Student: The site on this target, glutathione peroxidase from Variovorax, includes an arginine at the very end of the chain.

The target sequence is MTEETTRPPLPDHLSTDARSPHHVAAVFEFPIGIRFNGKERLDVEEYCISEGWIKVPAGKAVDRKGYPLLLKLKGTVEAYYR

The starting antibody Fv is VH: QVQLQESGPGLVKPSETLSLTCTVSGFSLDDYNIHWVRQAPGKGLEWLGVIYHDESTTYNTPFTSRLTISVDTSKNQFSLKLSSVTAADTAVYYCARSGYSYFAHWGQGTLVTVSS VL: EIVLTQSPDFQSVTPKEKVTITCRASQSVSNRLHWYQQKPDQSPKLLIKHAADLHSGIPSRFSGSGSGTDFTLTINSLEAEDAATYYCQQGRTGTRTFGQGTKLEIK

The two are predicted to dock like this:
């Protein structure tokens, strides 16, 4: 019997951080891709398509709990399953 | 129900091409990417490359000149070809299905020996 | 090029003890650090995904922690069947990298 898996639609706002209200665990069962200003990015931690931004690590910096400090970059965001 | 099964010859002569097949079932090829990983006897895991839904590939840098990964979607089969093999290519070869960034499903692996 | 360095390479352990294995990345991998168990002649088995998320069907004595560059796998009360080699793997980049492995043996 073939596994029936329905990919959930990628949300407008998504975070990799399980503590975030924008974390949607089900989408991370699948390979997610992000293009920012037409160019694929592999370092995106959070995006919002309608507001037009991504958040990426600020170098190697982390907070007290070891989570990366993030920079917000404004631009055109596309999210897709790879 | 997700299954991945590697197959191919167990013995390959030096300088020849190693050719393997990964037959998959229980999931849609449109939803997931297939990776190849190998493990030399007594050694660690080494990632070889990935093939994406659009059939584009990314290979680990040491293998870019020798490695070809391809798919035949009509047969649910992925192929790996590694040219110009040496004894250093002796390993168990795995195919694995990825989610976002991890491998929850692996084939059982197939040993390829490059002899002598 | 992200290098993952595990510690220790090898540890002889007693059942019911707490075991800690570390993985250090040469640059931040955020939370895309995953842990696998591999027994002789078997495929790797996913234990922990995204640093701390226990994979379905894995016993609760396994846990993970960390983010960025420093990660830890903990076996809270070791059982005999936990004798295996453990690998960390990063998935932040377009490539994948594995740590060199940590072998646990029962005393």
């Amino acid at each position: 019997m073939t596994e029936e898996t329905t990919r959930p639609p990628l949300p407008d706002h998504l975070s990799t951080d399980a503590r975030s209200p924008h974390h949607v665990a089900a989408v991370f069962e699948f390979p997610i891709g992000i293009r920012f200003n037409g160019k694929e990015r592999l370092d995106v931690e959070e995006y919002c398509i309608s507001e037009g931004w991504i958040k990426v690590p600020a170098g190697k910096a982390v907070d007290r709990k070891g989570y990366p400090l993030l920079l917000k970059l404004k631009g055109t965001v596309e999210a897709y399953y790879r | 129900q997700v299954q991945l099964q590697e197959s191919g010859p167990g013995l390959v002569k030096p300088s020849e091409t190693l050719s393997l097949t990964c037959t998959v079932s229980g999931f849609s090829l449109d939803d997931y990417n297939i990776h190849w990983v190998r493990q030399a006897p007594g050694k660690g895991l080494e990632w070889l490359g990935v093939i994406y839904h659009d059939e584009s590939t990314t290979y680990n840098t040491p293998f870019t000149s020798r490695l070809t990964i391809s798919v035949d979607t009509s047969k649910n089969q992925f192929s790996l070809k590694l040219s110009s093999v040496t004894a250093a290519d002796t390993a168990v070869y795995y195919c694995a299905r990825s989610g976002y960034s991890y491998f929850a499903h692996w084939g059982q692996g197939t040993l390829v020996t490059v002899s002598s | 090029e992200i290098v993952l360095t595990q510690s220790p390479d090898f540890q002889s352990v007693t059942p019911k003890e707490k075991v800690t294995i570390t993985c250090r990345a040469s640059q931040s991998v955020s939370n895309r650090l995953h842990w696998y168990q591999q027994k002789p002649d078997q495929s790797p088995k996913l234990l922990i995904k995204h640093a701390a998320d226990l994979h379905s069907g894995i016993p609760s004595r396994f846990s993970g922690s960390g983010s960025g560059t420093d990660f830890t796998l903990t076996i809270n009360s070791l059982e005999a069947e936990d004798a295996a080699t453990y690998y960390c793997q990063q998935g932040r980049t377009g490539t994948r990298t594995f740590g060199q492995g940590t072998k646990l043996e029962i005393k």

How does the antibody sit on it?

Tutor: All structures and binding effects here are predicted by a model, and none is an experimental result. Numbering runs sequentially along each chain, with no antibody scheme. That arginine, target Arg82, lies against heavy-chain Tyr52. Heavy-chain Tyr100 pairs its backbone with those of target Phe28 and Phe30, while light-chain Ser30 and Arg32 meet target Glu45.

Student: What happens with heavy-chain Tyr52 to Asn, which removes the CDR-H2 ring lying against target Arg82?

Tutor: Predicted binding is greatly reduced, and no reliable pose emerges. A broad ring probably supports the long arginine side chain in a way a short amide cannot.

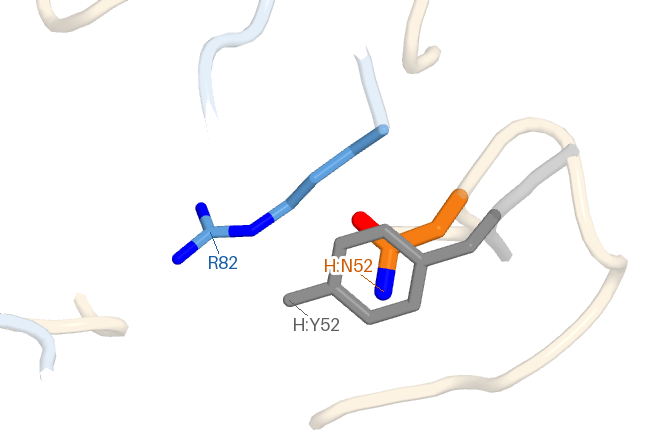
Heavy-chain Tyr52 to Asn beside target Arg82, with the old side chain gray, the new one orange and target residues blue. Each close-up shows one of several predicted models, with close polar atoms joined by dashes; some don't hold up in repeat predictions, and the text doesn't count them.

Student: Light-chain Gly94 in CDR-L3 only grazes target Leu42. How does Gly94 to Ser fare?

Tutor: It is expected to reduce affinity sharply. The mutant cannot be placed with confidence, so contacts offer no explanation. The loop may need glycine's flexibility or small size.

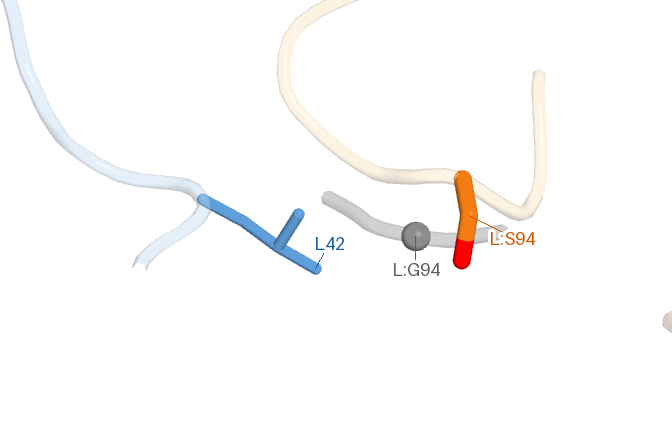
Light-chain Gly94 to Ser near target Leu42.

Student: Heavy-chain Asp31 in CDR-H1 rests against target Arg7 and Phe30 and forms a salt bridge with the arginine. What about Asp31 to Asn?

Tutor: Predicted binding is essentially unchanged, so the start remains the running best. Asn still packs against target Arg7 and hydrogen-bonds to it and to the Thr5 backbone, while heavy-chain Tyr100 loses its backbone bond to target Phe30. The new bonds may offset the losses.

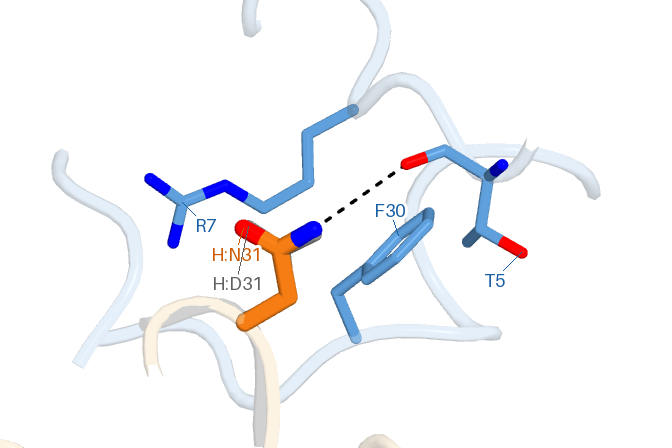
Heavy-chain Asp31 to Asn with target Thr5, Arg7 and Phe30.

Student: And heavy-chain Tyr102 to Gln? That CDR-H3 tyrosine hydrogen-bonds to the backbone of target Phe28.

Tutor: The substitution is expected to enhance affinity, and this mutant becomes the running best. Gln keeps the bond. Elsewhere, light-chain Lys49 gains a salt bridge to target Glu29, and heavy-chain His105 a hydrogen bond to target Glu3. A slimmer donor perhaps lets nearby residues settle closer.

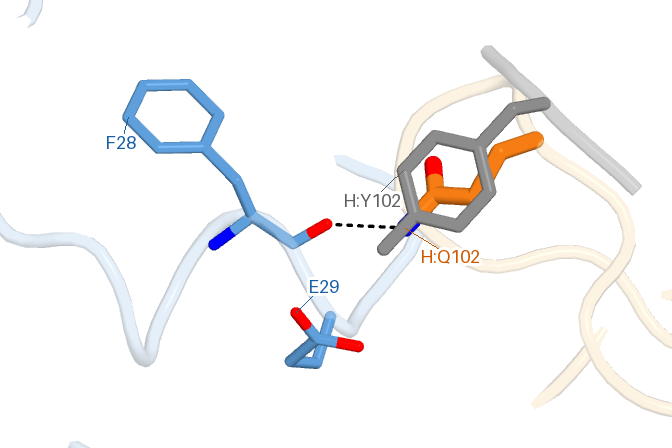
Heavy-chain Tyr102 to Gln with target Phe28 and Glu29.

Student: With heavy-chain Gln102 in place, what does heavy-chain Tyr52 to Asn do at the contact with target Arg82?

Tutor: Predicted binding is reduced. Asn makes no lasting contact, and heavy-chain His105 loses its bond to target Glu3. The ring seems to matter in both backgrounds.

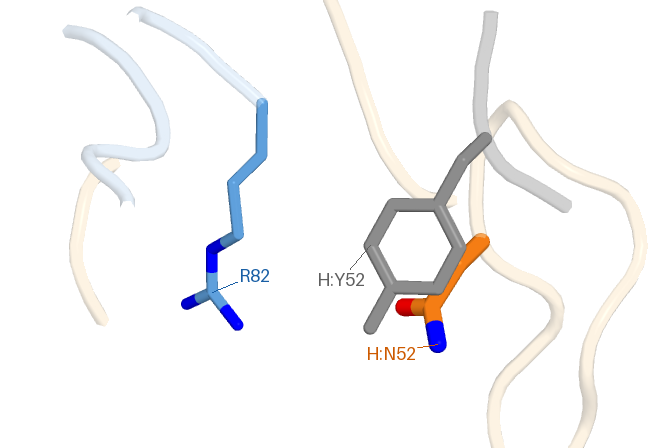
Heavy-chain Tyr52 to Asn next to target Arg82.

Student: Heavy-chain Asn33 in CDR-H1 sits against target Pro31. What comes of Asn33 to Tyr?

Tutor: A large loss of affinity is expected, with no dependable model of the complex. Aromatic rings often pack well against proline, but there may be too little room here.

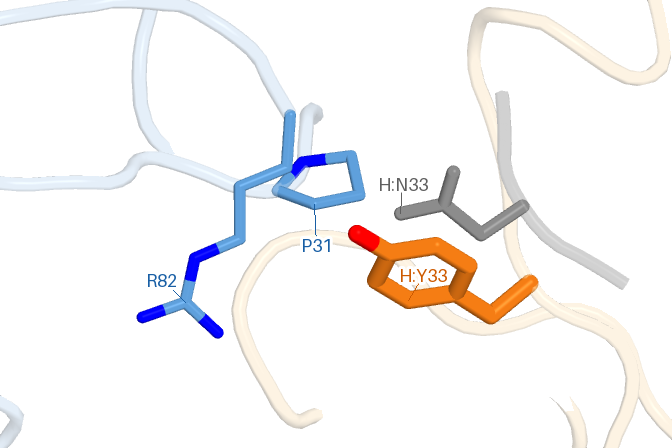
Heavy-chain Asn33 to Tyr with target Pro31 and Arg82.

Student: Light-chain Arg92 in CDR-L3 leans on target Asp43. What does Arg92 to Asp do?

Tutor: It strongly reduces predicted binding. The pose is uncertain, but repulsion is a plausible cause, since the new carboxylate would lie near target Asp43 and Glu45.

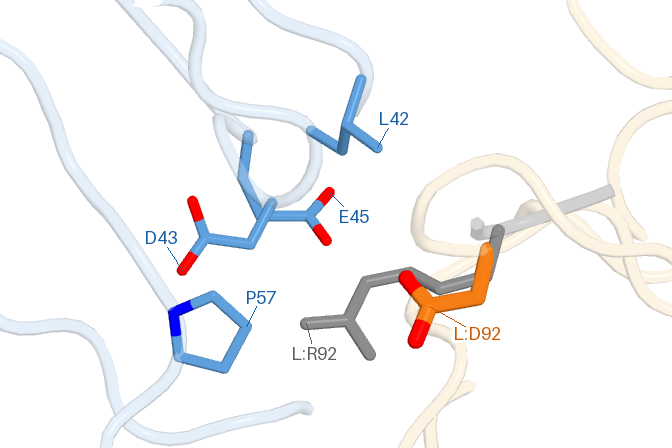
Light-chain Arg92 to Asp with target Leu42, Asp43, Glu45 and Pro57.

Student: How about heavy-chain Tyr52 to Ala, putting a methyl where the ring meets target Arg82?

Tutor: That is expected to reduce affinity. Ala has no stable contact with the target, and the bond from heavy-chain His105 to target Glu3 disappears. Like Asn, it is probably too short to reach the arginine.

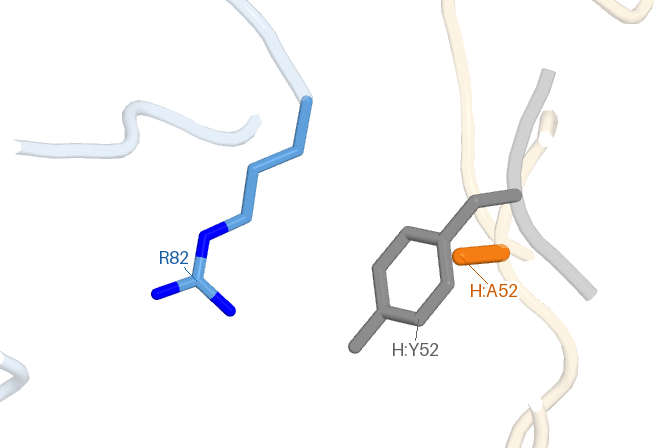
Heavy-chain Tyr52 to Ala beside target Arg82.

Student: Light-chain Asn31 in CDR-L1 hydrogen-bonds to the backbone of target Thr16. What follows from Asn31 to Asp?

Tutor: Predicted binding is reduced. Asp only brushes target Thr16 and Ala18, likely because it cannot donate a hydrogen bond to a backbone carbonyl as Asn can. Heavy-chain His105 also loses its bond to target Glu3. New contacts elsewhere, with target Arg82, Thr16 and Pro68, apparently do not compensate.

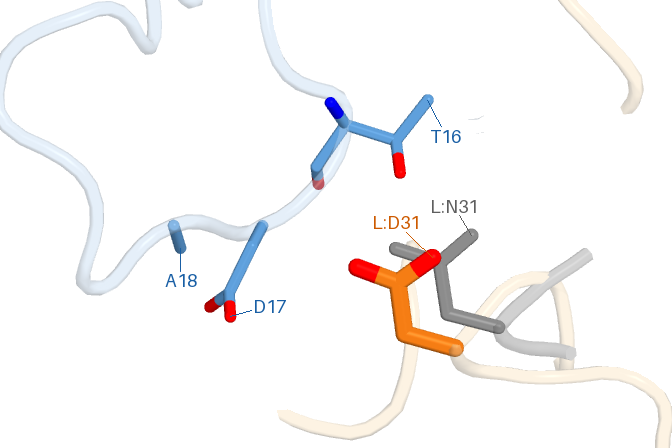
Light-chain Asn31 to Asp with target Thr16, Asp17 and Ala18.

Student: Light-chain Ser28, also in CDR-L1, has no consistent target contact. What about Ser28 to Leu?

Tutor: Predicted binding is greatly improved, and light-chain Leu28 joins heavy-chain Gln102 in the running best. Leu packs against target Pro57, while light-chain Ser67 gains packing and a hydrogen bond with the backbone of target Gly66. The longer, nonpolar side chain probably covers surface that serine cannot reach and steadies this edge of the interface.

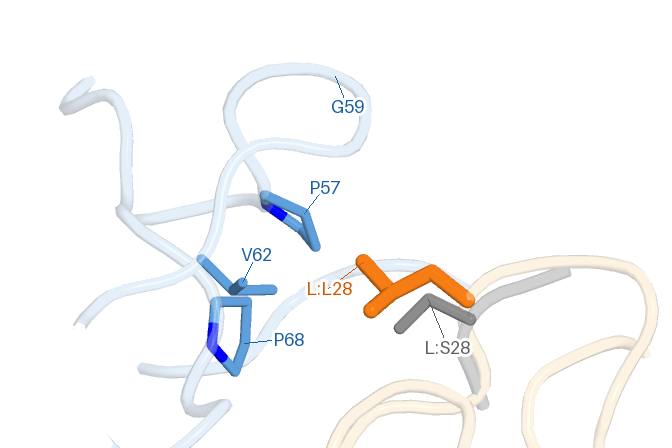
Light-chain Ser28 to Leu with target Pro57, Gly59, Val62 and Pro68.

Student: In the light-chain framework, Lys49 forms that salt bridge with target Glu29. How does Lys49 to Arg compare?

Tutor: It is expected to reduce affinity substantially. Arg keeps the salt bridge, so the contacts do not explain the drop. Conserving a charge does not guarantee an equivalent fit.

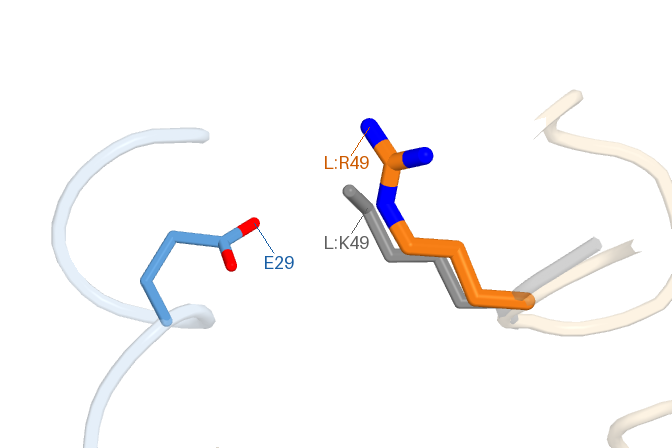
Light-chain Lys49 to Arg beside target Glu29.

Student: Light-chain Ser30 in CDR-L1 hydrogen-bonds to target Glu45. What is the effect of Ser30 to Tyr?

Tutor: Predicted binding falls steeply. Tyr gives up that bond and lies against target Pro57 and Pro68, while light-chain Leu28 shifts from target Pro57 to Lys60. The ring appears to compete with the leucine for the same surface.

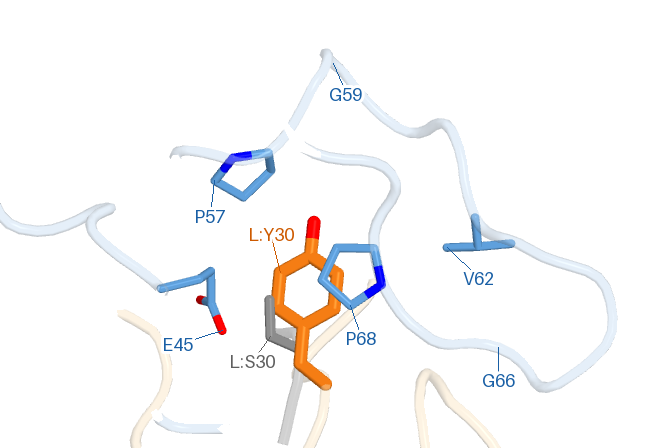
Light-chain Ser30 to Tyr with target Glu45, Pro57, Pro68 and nearby residues.

Student: And light-chain Ser30 to Arg, at the same contact with target Glu45?

Tutor: Affinity is expected to be much reduced, and no trustworthy pose results. Although the charge complements glutamate, the side chain is probably too large for the space.

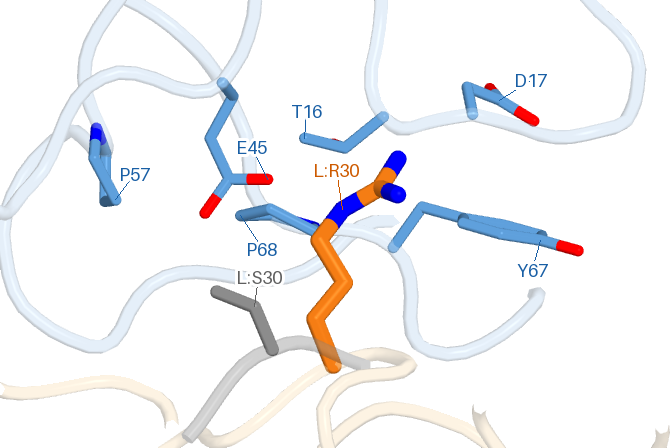
Light-chain Ser30 to Arg with target Thr16, Asp17, Glu45, Pro57, Tyr67 and Pro68.

Student: In the running best, heavy-chain Tyr52 both packs against target Arg82 and hydrogen-bonds to it. What does Tyr52 to Gln give?

Tutor: Predicted binding is reduced. Gln retains a hydrogen bond but not the packing, and light-chain Ser67 stops packing against target Gly66. Taken with Asn and Ala, this suggests that the ring's surface matters, and that reach alone is insufficient.

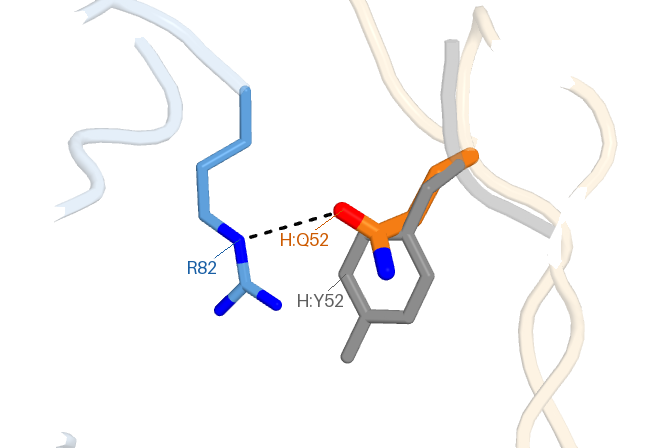
Heavy-chain Tyr52 to Gln beside target Arg82.

Student: Light-chain Arg92 now only skims target Leu42 and Asp43. How does Arg92 to Phe do?

Tutor: It is expected to enhance affinity and is carried into the running best. Phe makes just glancing contact with target Leu42, Glu45 and Pro57, which explains little. A neutral ring may suit this mixed nonpolar and acidic patch, where Asp would be repelled and a positive charge seems unnecessary.

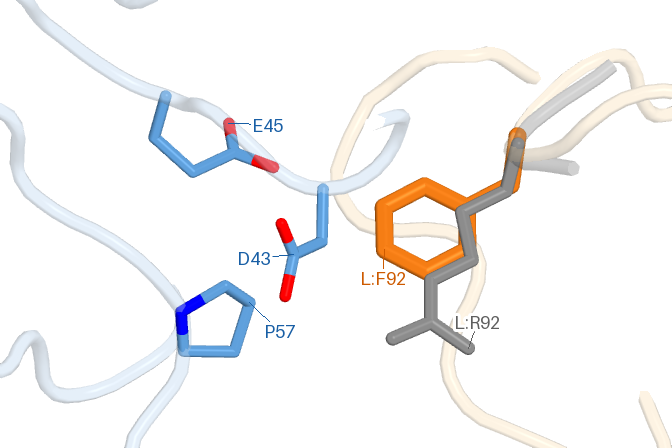
Light-chain Arg92 to Phe with target Asp43, Glu45 and Pro57.

Student: What about light-chain Ser30 to Asn, where the serine still bonds to target Glu45?

Tutor: This mutant has reduced predicted binding. Asn keeps the bond and packs against target Glu45 and Pro68, but light-chain Leu28 leaves target Pro57 and Pro68 for Lys60. Even a modest increase in size seems to crowd the leucine, in keeping with the larger losses for Tyr and Arg.

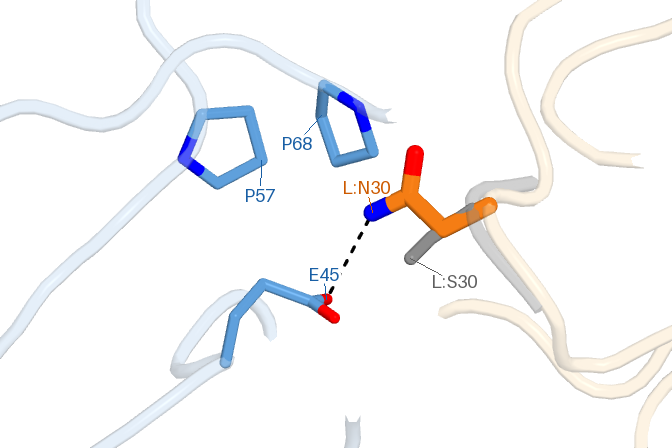
Light-chain Ser30 to Asn with target Glu45, Pro57 and Pro68.

Student: Heavy-chain His105 in CDR-H3 has no persistent target contact in the running best. What happens with His105 to Phe?

Tutor: Predicted binding is about the same, so His stays. Phe only flanks target Thr2 loosely. The histidine's bond to target Glu3 is already gone once light-chain Leu28 is present, so there is probably little to lose.

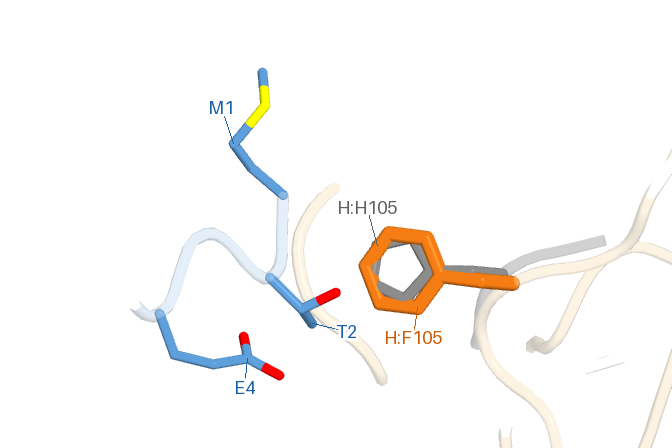
Heavy-chain His105 to Phe with target Met1, Thr2 and Glu4.

Student: Heavy-chain Gly99 in CDR-H3 lightly contacts the target stretch from Phe28 to Pro31. What about Gly99 to Ile?

Tutor: Predicted binding is severely reduced, and the antibody has no convincing placement. A branched side chain could obstruct the close approach that heavy-chain Tyr100 needs for its backbone bonds.

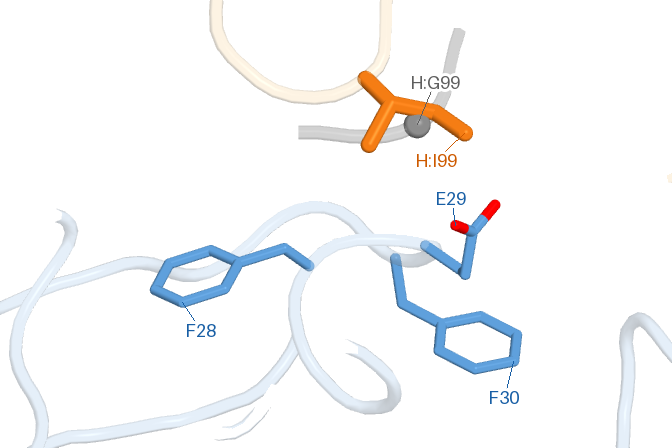
Heavy-chain Gly99 to Ile with target Phe28, Glu29 and Phe30.

Student: Which design ranks highest overall?

Tutor: The one combining heavy-chain Tyr102 to Gln with light-chain Ser28 to Leu and Arg92 to Phe. Its predicted binding is greatly improved over the start, and its interface is modelled with confidence.

Its sequence is VH: QVQLQESGPGLVKPSETLSLTCTVSGFSLDDYNIHWVRQAPGKGLEWLGVIYHDESTTYNTPFTSRLTISVDTSKNQFSLKLSSVTAADTAVYYCARSGYSQFAHWGQGTLVTVSS VL: EIVLTQSPDFQSVTPKEKVTITCRASQLVSNRLHWYQQKPDQSPKLLIKHAADLHSGIPSRFSGSGSGTDFTLTINSLEAEDAATYYCQQGFTGTRTFGQGTKLEIK

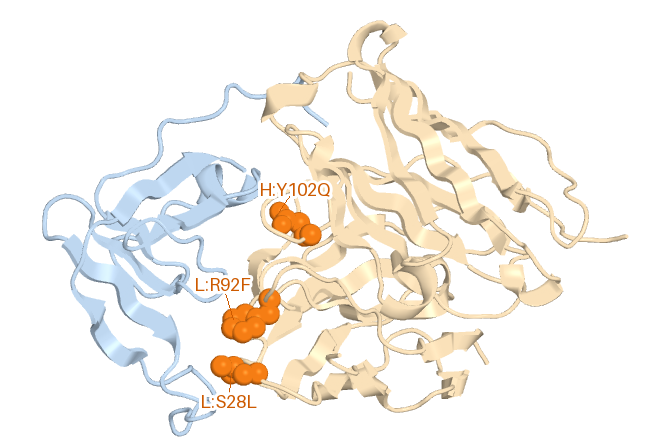
The whole final complex, with the target pale blue, the binder pale orange and side chains that differ from the start as orange spheres.

Student: So what does this target want from a binder?

Tutor: On the heavy-chain side, the predictions favor the Tyr52 ring against target Arg82 and a slim donor, Gln102, at the backbone of target Phe28. Heavy-chain Tyr100 pairs with the target backbone and packs against target Phe28 and Ile32, though no substitution tests it. Target Arg7 accepts either Asp or Asn at heavy-chain position 31.

On the light-chain side, they favor nonpolar Leu28 against target Pro57 and Pro68, with small Ser30 beside it, sharing target Glu45 with light-chain Arg32. They also favor the light-chain Asn31 amide at the backbone of target Thr16, light-chain Lys49 opposite target Glu29, and Phe at light-chain position 92.

The predictions argue against bulk at heavy-chain Asn33 and Gly99, against enlarging light-chain Ser30 or Gly94, and against removing the heavy-chain Tyr52 ring. They also disfavor Asp at light-chain positions 31 and 92, and Arg at light-chain position 49, even though it keeps the salt bridge.